# A nanobody interface on a bacterial toxin 50 domain protein

A surface that mixes acidic side chains, exposed loop backbone and hydrophobic patches poses a chemical problem: a binder must cover the nonpolar parts without stripping water from polar groups that it cannot pair. This site lies on a bacterial toxin 50 domain-containing protein from Peptostreptococcus, and the sequence shown may be a single domain of it. All structures and binding changes here come from a computational model's assessment of predicted interfaces, not from measurement.

Target sequence: MNNFNNEKRKLTQLEVRQKNRSQDQGFKIDPSKTKVRDVDVKKTKDYLIQKAINDKIEETRKYIKSDECIKKIHEGKQGKHIVGHNNYDGKSYLAEEVDPQELVDAYHGTGDYKITSPNKNWVKKEFVFGKDTMEFVVDEVIREVTPTRYFSIHYSNEGTHIVPRKGPSNGKSRGNEKS

Starting nanobody (VHH): QVQLQESGGGLVQAGGSLTLSCAVSGLTSDIMLLGWFRQAPGKEREFVAAITIKAGRTYYTDSVKGRFTISRDNAKNTVFLQMNSLKPEDTAVYYCAAYDRRYPGPIHDPEGWAYWGQGTQVTVSS

A model of the two together, with the target as the first chain:
């Protein structure tokens, strides 16, 4: 069975039910009940939105794990994060002993895609916490170097590369809403 | 603290060979690369070669590739620069240097290197 066609029919039926609740008055919806119908419409809409997001996440993970997704490291892009490479200019960097291809091979398809809206295009990045990895983030303003095990995998038609990322703040600093 | 002492410079004829040595003391876990720079009269100090401490990965400026080899002994106390097929253009004061991972930048930029030796003169005659 093609799941796409089944999901399309289900969503259409939910949309019709939602419309009928909104419109079964055309109708003079009793004002005392309008609030109940608005809640029902919102719950149905929230379900459809979350389902679309979840479907998009699943499609993204399937794509990353497929042979259509290039997982070979792009040497030039990765070099921007390797001390000593011609393209390196002081950005965040991998520890010397870390092999970026081994990171992609171990972690592709295991991370977070930060897809929060059905209409938002996936930006071809996967965010990962690597338990046994070591990378270094360089703050762009103060140039402070901080170790991290967080990284993103950046996918493209030309190849893939690893970018070190800051981890979550440990305290209730400016970024606490994200934890 | 990191200290670097070069030796092995001298006068050599074009086409000849010379080995520079750099005695290194006080290495810390923050030192990521050891390398060589050179400065000819009237010119800026330029990158020659570097070697990473852990993996032994090497880097060379284009004008010395295939002629110069950087290496390090297993005791990790000495860095060598083997210079073959020397040209008059290789005439310079050669400096040993150490790169600190806490101040990252392009390895060709001398301002990114934290520690320097006093230099040793290499003169290549025609």
């Amino acid at each position: 069975m093609n799941n796409f066609n089944n999901e399309k029919r289900k969503l259409t039926q939910l949309e019709v039910r939602q419309k009928n609740r909104s419109q079964d008055q055309g109708f003079k919806i009793d004002p005392s009940k309008t609030k109940v119908r608005d809640v029902d419409v919102k719950k149905t809409k929230d379900y459809l939105i979350q389902k679309a997001i979840n479907d998009k996440i699943e499609e993204t993970r399937k794509y990353i794990k497929s042979d259509e997704c290039i997982k070979k490291i792009h040497e030039g892009k990765q070099g921007k994060h390797i001390v000593g490479h011609n393209n390196y200019d002081g950005k965040s960097y991998l520890a010397e002993e870390v092999d970026p291809q081994e990171l992609v091979d171990a972690y592709h398809g295991t991370g977070d895609y930060k897809i929060t809206s059905p209409n938002k295009n996936w930006v071809k990045k996967e965010f990962v916490f690597g338990k046994d990895t070591m990378e270094f983030v360089v703050d762009e303003v103060i140039r402070e170097v901080t170790p991290t095990r967080y990284f993103s995998i950046h996918y493209s038609n030309e190849g893939t590369h690893i970018v070190p990322r800051k981890g979550p703040s440990n305290g209730k600093s400016r970024g606490n809403e994200k934890s | 603290q990191v200290q670097l002492q070069e030796s092995g410079g001298g006068l050599v004829q074009a086409g000849g060979s010379l080995t520079l040595s750099c005695a290194v003391s006080g290495l810390t876990s923050d030192i990521m690369l050891l390398g060589w720079f050179r400065q000819a009269p009237g010119k800026e100090r330029e990158f020659v070669a570097a070697i990473t401490i852990k993996a032994g990965r090497t880097y060379y400026t284009d004008s010395v590739k295939g002629r110069f080899t950087i290496s390090r002994d297993n005791a990790k106390n000495t860095v060598f620069l083997q210079m073959n097929s020397l040209k008059p253009e290789d005439t310079a004061v050669y400096y040993c240097a150490a790169y600190d991972r806490r101040y990252p930048g392009p390895i060709h930029d001398p301002e990114g290197w934290a520690y320097w030796g006093q230099g040793t003169q290499v003169t290549v005659s025609s």

Numbering runs sequentially along each chain, without an antibody scheme. The target's loops supply Val83, Gly84, Tyr88, Asp89, Gly90, Tyr93, Glu96 and Glu97, and its strands supply Phe136, Val138, Arg143 and Val145. The binder meets them with Met32 of CDR1 and with its CDR2 and CDR3 loops. Each round alters the current lead, initially the starting nanobody, and is compared with it.

## CDR2 and the glutamate pair

Round 1 makes the replacement A55V in CDR2, where the binder's Ala55 rests against target Glu96 and forms a backbone hydrogen bond with it. The change is predicted to improve binding, and the variant becomes the current lead. Val55 keeps both interactions and also reaches target Glu97. Its branched side chain probably covers more of the nonpolar stems of the glutamates.

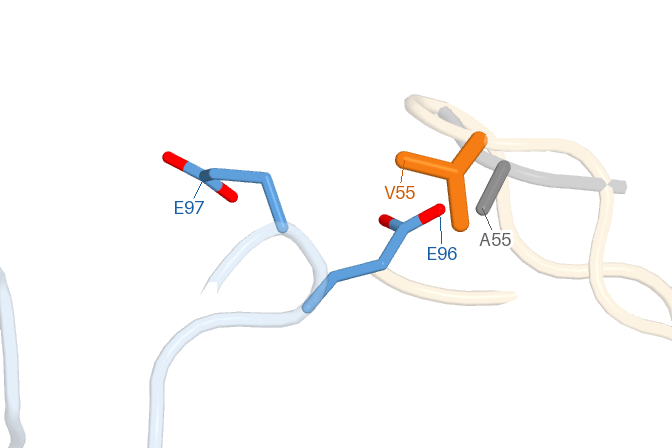
A55V beside target Glu96 and Glu97, with the old side chain in gray, the new one in orange and target residues in blue. Throughout, dashed lines are the polar contacts of just the one model drawn; the text follows the consensus of the predictions, so the two can differ.

Round 2 combines K54E and Y59I. The binder's Lys54 forms a salt bridge with target Glu97 and meets Glu96 through packing and a backbone hydrogen bond, while Tyr59 lies against target Gly84 and hydrogen-bonds to the Val83 backbone. The variant is far less likely to bind, by the model, which finds no reliable placement for it. Charge repulsion from the glutamates and loss of the flat ring are both plausible causes.

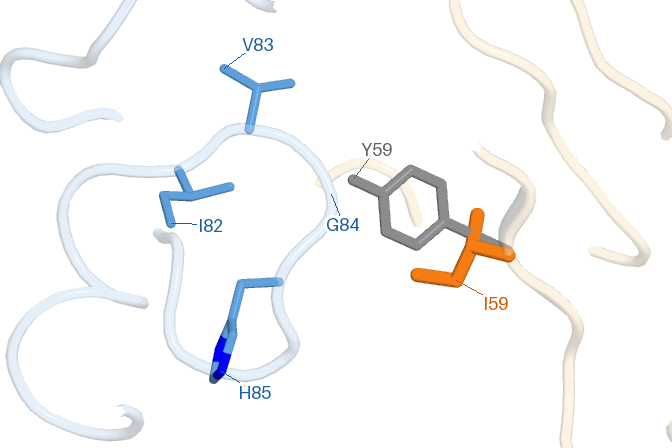
Y59I laid onto the earlier pose, with target Ile82, Val83, Gly84 and His85.

## The CDR2 flank and the CDR3 loop

Round 3 pairs R57T with P104W. The binder's Arg57 only grazes target Glu96, whereas Pro104 in CDR3 nestles among target Tyr88, Tyr93, Val138 and Val145 and makes a backbone hydrogen bond to Arg143. Predicted binding is sharply diminished, and no dependable pose emerges. Pro104 has more contacts to lose, though this pair alone cannot assign the blame.

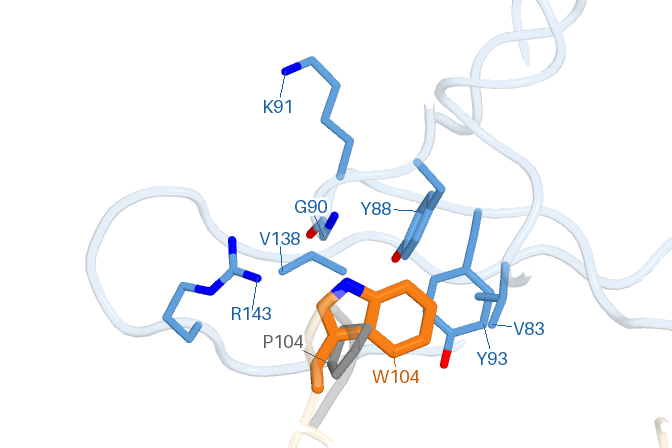
P104W laid onto the earlier pose, with target Val83, Tyr88, Gly90, Lys91, Tyr93, Val138 and Arg143.

Round 4 tests R57K, again at the binder arginine that brushes target Glu96. Predicted binding is essentially unchanged, and the current lead stays. Lys57 makes no persistent target contact, suggesting that the arginine's glancing touch contributes little in this design.

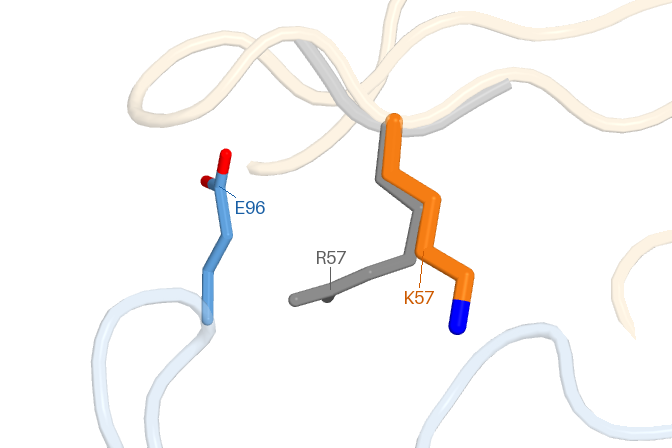
R57K near target Glu96.

Round 5 introduces R101T and G105R in CDR3. The binder's Arg101 leans on target Phe136 and forms a backbone hydrogen bond with Tyr93, and Gly105 skims target Tyr88 and Gly90. This variant underperforms in silico. Thr101 retains the hydrogen bond but loses Phe136, Arg105 merely brushes Tyr88, and the binder's Met32 loses a contact with target Tyr93. Reduced packing may explain the result, although either replacement could contribute.

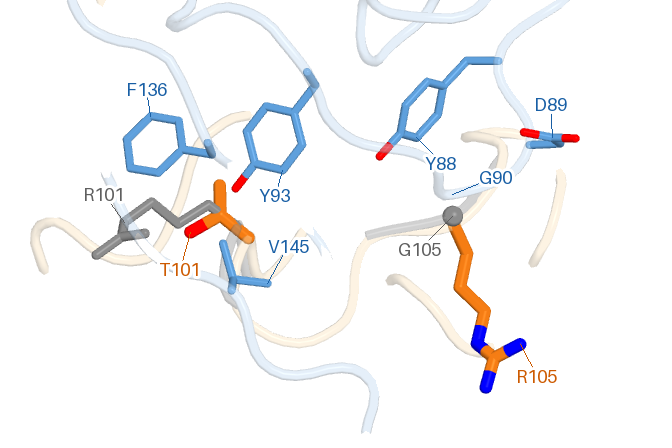
R101T and G105R with target Tyr88, Asp89, Gly90, Tyr93, Phe136 and Val145.

Round 6 brings T52V together with E111S. The binder's Thr52 touches and hydrogen-bonds to target Glu96, while Glu111 has no lasting target contact. The pair is expected to enhance affinity, and both replacements join A55V in the current lead. Val52 still rests against Glu96, and Ser111 remains clear of the target. The binder's Lys54 and Val55 lose their backbone hydrogen bonds to Glu96, and Val55 its packing there, but Arg101 gains a salt bridge with that glutamate. Removing the threonine hydroxyl may free the carboxylate for this pairing, and removing a negative charge may also help near an acidic site. Neither replacement can be credited alone.

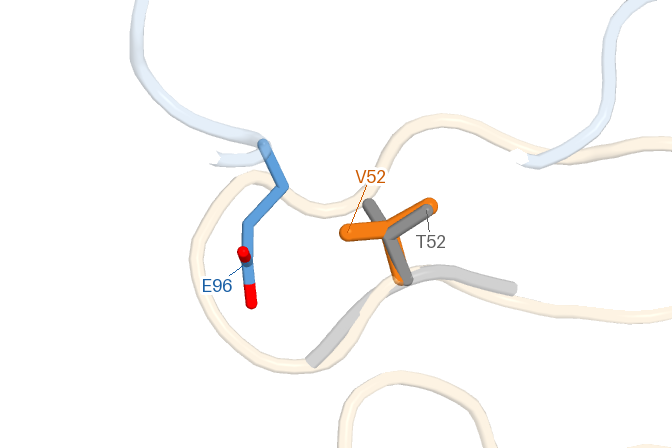
T52V against target Glu96.

Round 7 applies P104W by itself, with the binder's Pro104 now seated against target Tyr88, Tyr93 and Val145. The model rates the variant much less likely to bind and cannot place it with confidence. Tryptophan is probably too large for this niche, and it also removes proline's restraint on the loop. This replacement could by itself account for round 3.

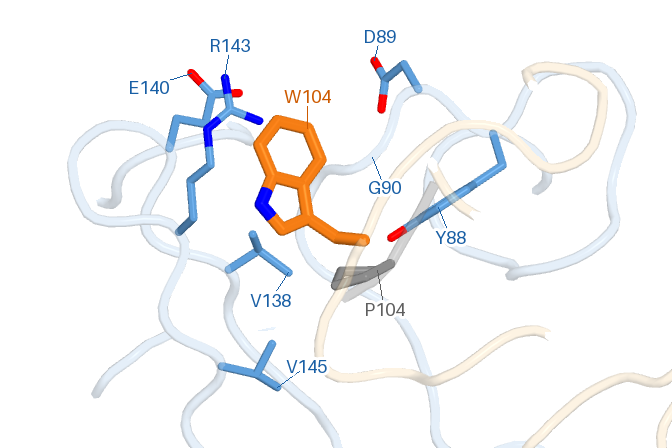
P104W with target Tyr88, Asp89, Gly90, Val138, Glu140, Arg143 and Val145.

Round 8 makes P106Y, replacing a binder proline that lies against target Asp89. The variant performs about as well as the current lead in silico and is not retained. Tyr106 contacts target Asn86 instead, apparently trading one peripheral contact for another of similar value.

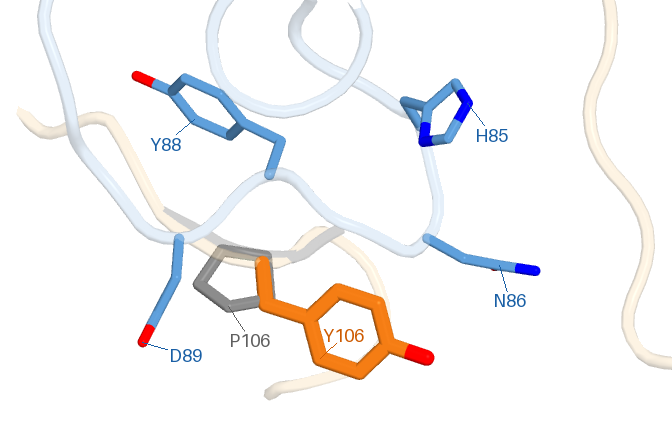
P106Y with target His85, Asn86, Tyr88 and Asp89.

## Contacts around Val83 and Glu96

Round 9 combines V55R and R101L. The binder's Val55 touches target Glu97, and Arg101 engages target Glu96 by a salt bridge, Tyr93 by a backbone hydrogen bond and Phe136 by packing. The pair is predicted to impair binding severely, leaving no trustworthy pose. Leucine cannot form the salt bridge, and an arginine at 55 evidently does not compensate, despite the nearby acids. It may even add a cost of its own.

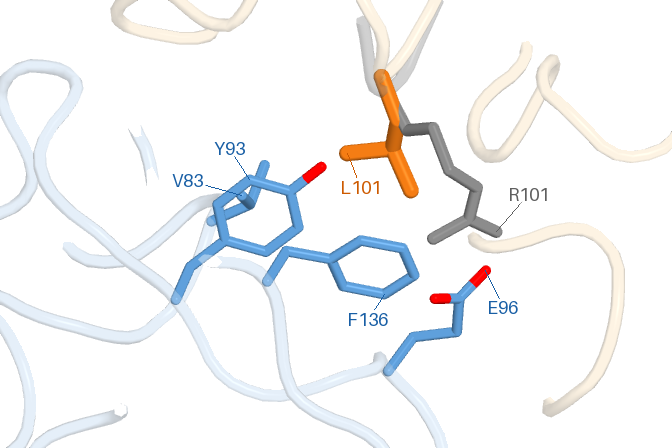
R101L laid onto the earlier pose, with target Val83, Tyr93, Glu96 and Phe136.

Round 10 introduces R57S and Y99L. In the current lead, the binder's Arg57 hydrogen-bonds to the backbone of target Glu96, and Tyr99 presses against target Val83. A large reduction in affinity is expected. Ser57 makes no stable target contact, and Leu99 hardly reaches Val83. Leucine may lack the reach of the aromatic ring, but the two losses cannot be separated.

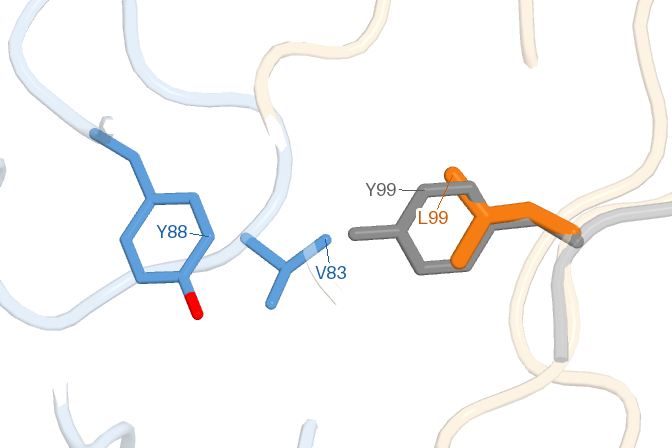
Y99L with target Val83 and Tyr88.

Round 11 joins Y99A with G105E, replacing the binder's ring against target Val83 and the glycine that skims target Tyr88 and Gly90. The variant underperforms by a wide margin in silico, and its placement is uncertain. Alanine would probably leave Val83 less covered, while glutamate could strain the loop or repel the nearby target Asp89.

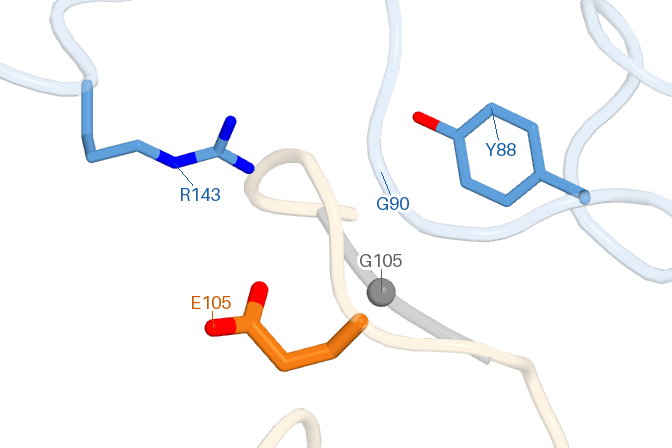
G105E laid onto the earlier pose, with target Tyr88, Gly90 and Arg143.

Round 12 tests R102T and P106A. The binder's Arg102 lightly touches target Arg143 and Val145, and Pro106 rests on target Asp89. Together the replacements are predicted to diminish binding. Thr102 keeps the same faint contacts, and Ala106 only grazes target Tyr88 and Asp89. Elsewhere, the binder's Met32 loses target Tyr93, while Val55 gains target Glu96 and Pro104 gains target Val138. Alanine may offer too little surface where proline and tyrosine both make contact, but these mixed shifts give no clear explanation.

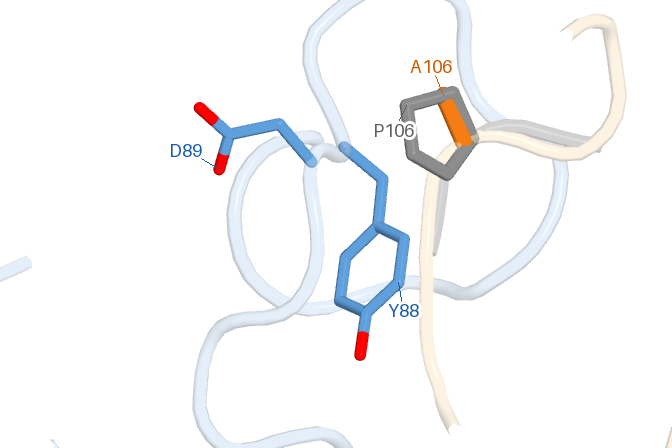
P106A beside target Tyr88 and Asp89.

Round 13 makes V55G and Y99E, at the binder residues that meet target Glu97 and Val83, respectively. By the model, binding becomes far less likely, and no convincing complex forms. Glycine removes the side chain introduced in round 1, and glutamate would set a charge against a hydrophobic valine. Either could be responsible.

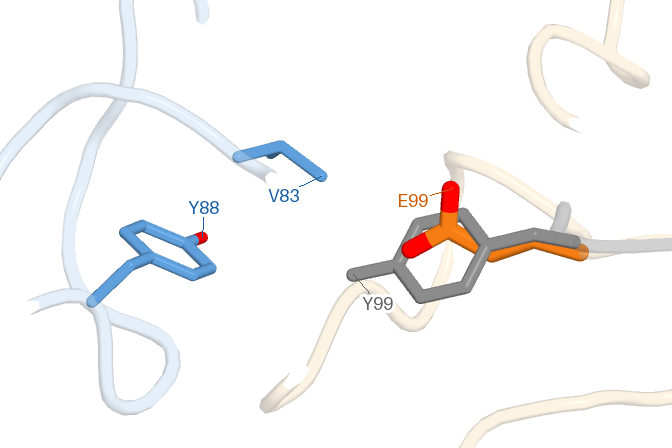
Y99E laid onto the earlier pose, with target Val83 and Tyr88.

Round 14 makes the single replacement Y59E, at the binder tyrosine that covers target Gly84 and hydrogen-bonds to the Val83 backbone. Predicted binding is strongly impaired. Glu59 instead touches and hydrogen-bonds to target Asn86. The binder's Leu33 gains target Val83 and Gly84, and Pro104 gains target Val138, but Arg57 loses its hydrogen bond to target Glu96 and Arg101 loses target Phe136. The new contacts apparently cannot substitute for a flat ring over glycine, an inference consistent with round 2.

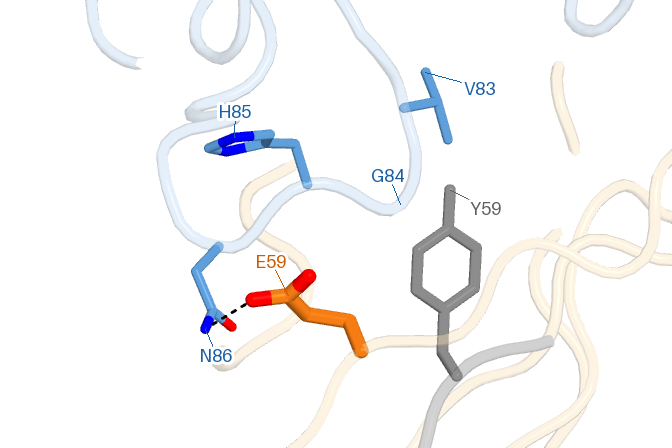
Y59E with target Val83, Gly84, His85 and Asn86.

## The Phe136 face and the neighboring loop

Round 15 tests R101I alone, replacing the binder arginine that links target Tyr93, Glu96 and Phe136. The replacement is expected to reduce affinity greatly. The nanobody adopts a different pose, with Ile101 against target Pro147, Thr148 and Arg149. Arginine's combination of a long nonpolar stem and a charged tip probably helps fix the original orientation, although threonine preserved the Tyr93 hydrogen bond in round 5.

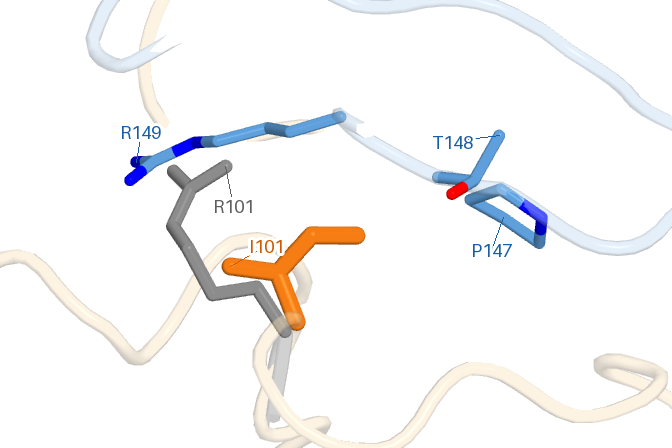
R101I with the old binder laid onto the new pose, showing target Pro147, Thr148 and Arg149.

Round 16 makes V52H, where the binder's Val52 sits against target Glu96. The variant is less likely to bind, by the model. His52 still contacts Glu96, and the binder's Val55 regains contact with it, so the contacts do not explain the decline. A larger, polar ring may simply fit less well than valine.

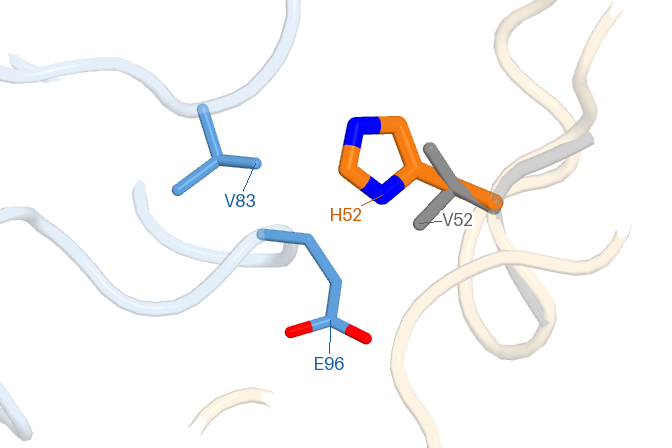
V52H with target Val83 and Glu96.

Round 17 combines V55I and Y59F. The binder's Val55 touches target Glu97, and Tyr59 covers target Gly84 while hydrogen-bonding to the Val83 backbone. Predicted affinity stays about level, and the current lead is kept. Ile55 and Phe59 preserve the packing, but the tyrosine's hydrogen bond disappears, as does the one from the binder's Arg57 to target Glu96. Unless isoleucine masks a loss, the ring at 59 seems to matter more than its hydroxyl.

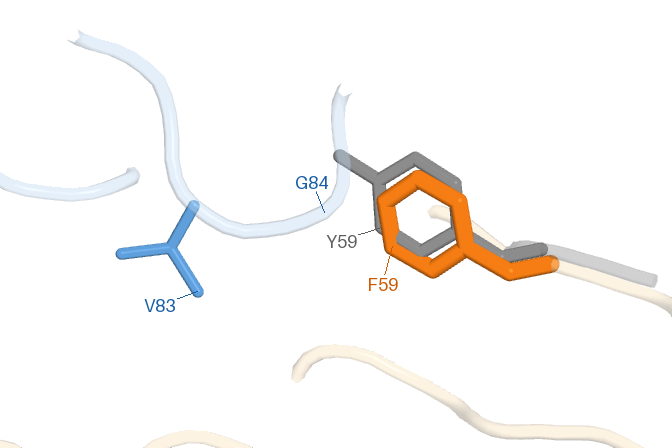
Y59F against target Val83 and Gly84.

Round 18 pairs Y99Q with R101L, replacing the binder's contact with target Val83 and its links to target Tyr93, Glu96 and Phe136. The variant underperforms in silico. It takes a different pose, in which Gln99 grazes target Pro147 and Leu101 lies against target Phe129 and Arg149. The decline is smaller than for R101I, perhaps because this alternative placement partly compensates, but it says little about either residue's fit at the original site.

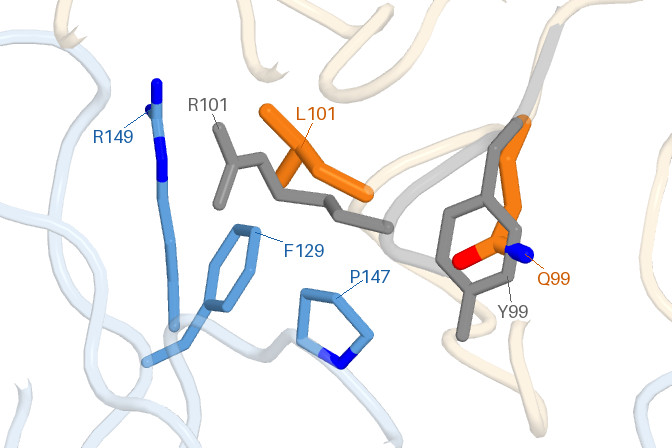
R101L and Y99Q with the old binder laid onto the new pose, showing target Phe129, Pro147 and Arg149.

## The resulting interface

The best design overall is the lead from round 6, carrying T52V, A55V and E111S. It far outperforms the starting nanobody in silico, and its interface is predicted with confidence.

Final sequence: QVQLQESGGGLVQAGGSLTLSCAVSGLTSDIMLLGWFRQAPGKEREFVAAIVIKVGRTYYTDSVKGRFTISRDNAKNTVFLQMNSLKPEDTAVYYCAAYDRRYPGPIHDPSGWAYWGQGTQVTVSS

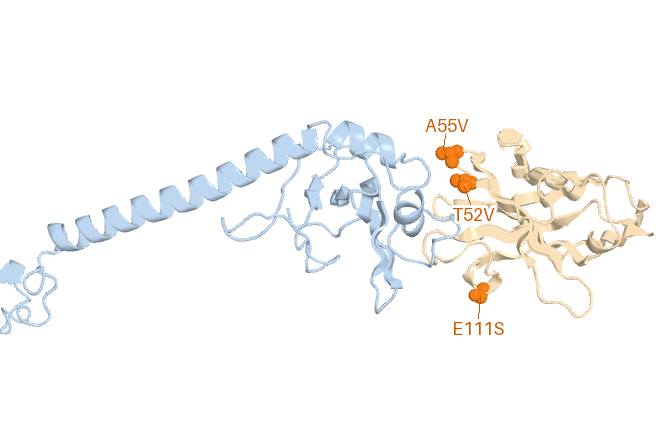
The final complex, with the target in pale blue, the binder in pale orange and the side chains that differ from the start as orange spheres.

Around target Glu96 and Glu97, the predictions favor compact hydrophobic side chains backed by positive charges. Valine suits binder positions 52 and 55, with isoleucine apparently tolerated at 55, while Lys54 pairs with Glu97 and Arg101 with Glu96. Arg101 also meets target Tyr93 and Phe136, and every variant replacing it fares worse in the model. The evidence for Lys54 and Ser111 comes only from paired replacements.

Over target Val83 and Gly84, the predictions favor aromatic rings: tyrosine or possibly phenylalanine at binder position 59, and tyrosine at 99, though that position is never varied alone. Among target Tyr88, Tyr93 and Val145, they favor the small, rigid Pro104. The binder's Met32 and Ile107 also contact the site but remain untested, and positions 57 and 106 show some tolerance, for lysine and tyrosine respectively.

The clearest replacements to avoid, by the model, are tryptophan at 104, glutamate at 59, isoleucine at 101 and, less severely, histidine at 52. Paired results also argue against acidic residues at 54, 99 and 105, and against giving up the ring at 99.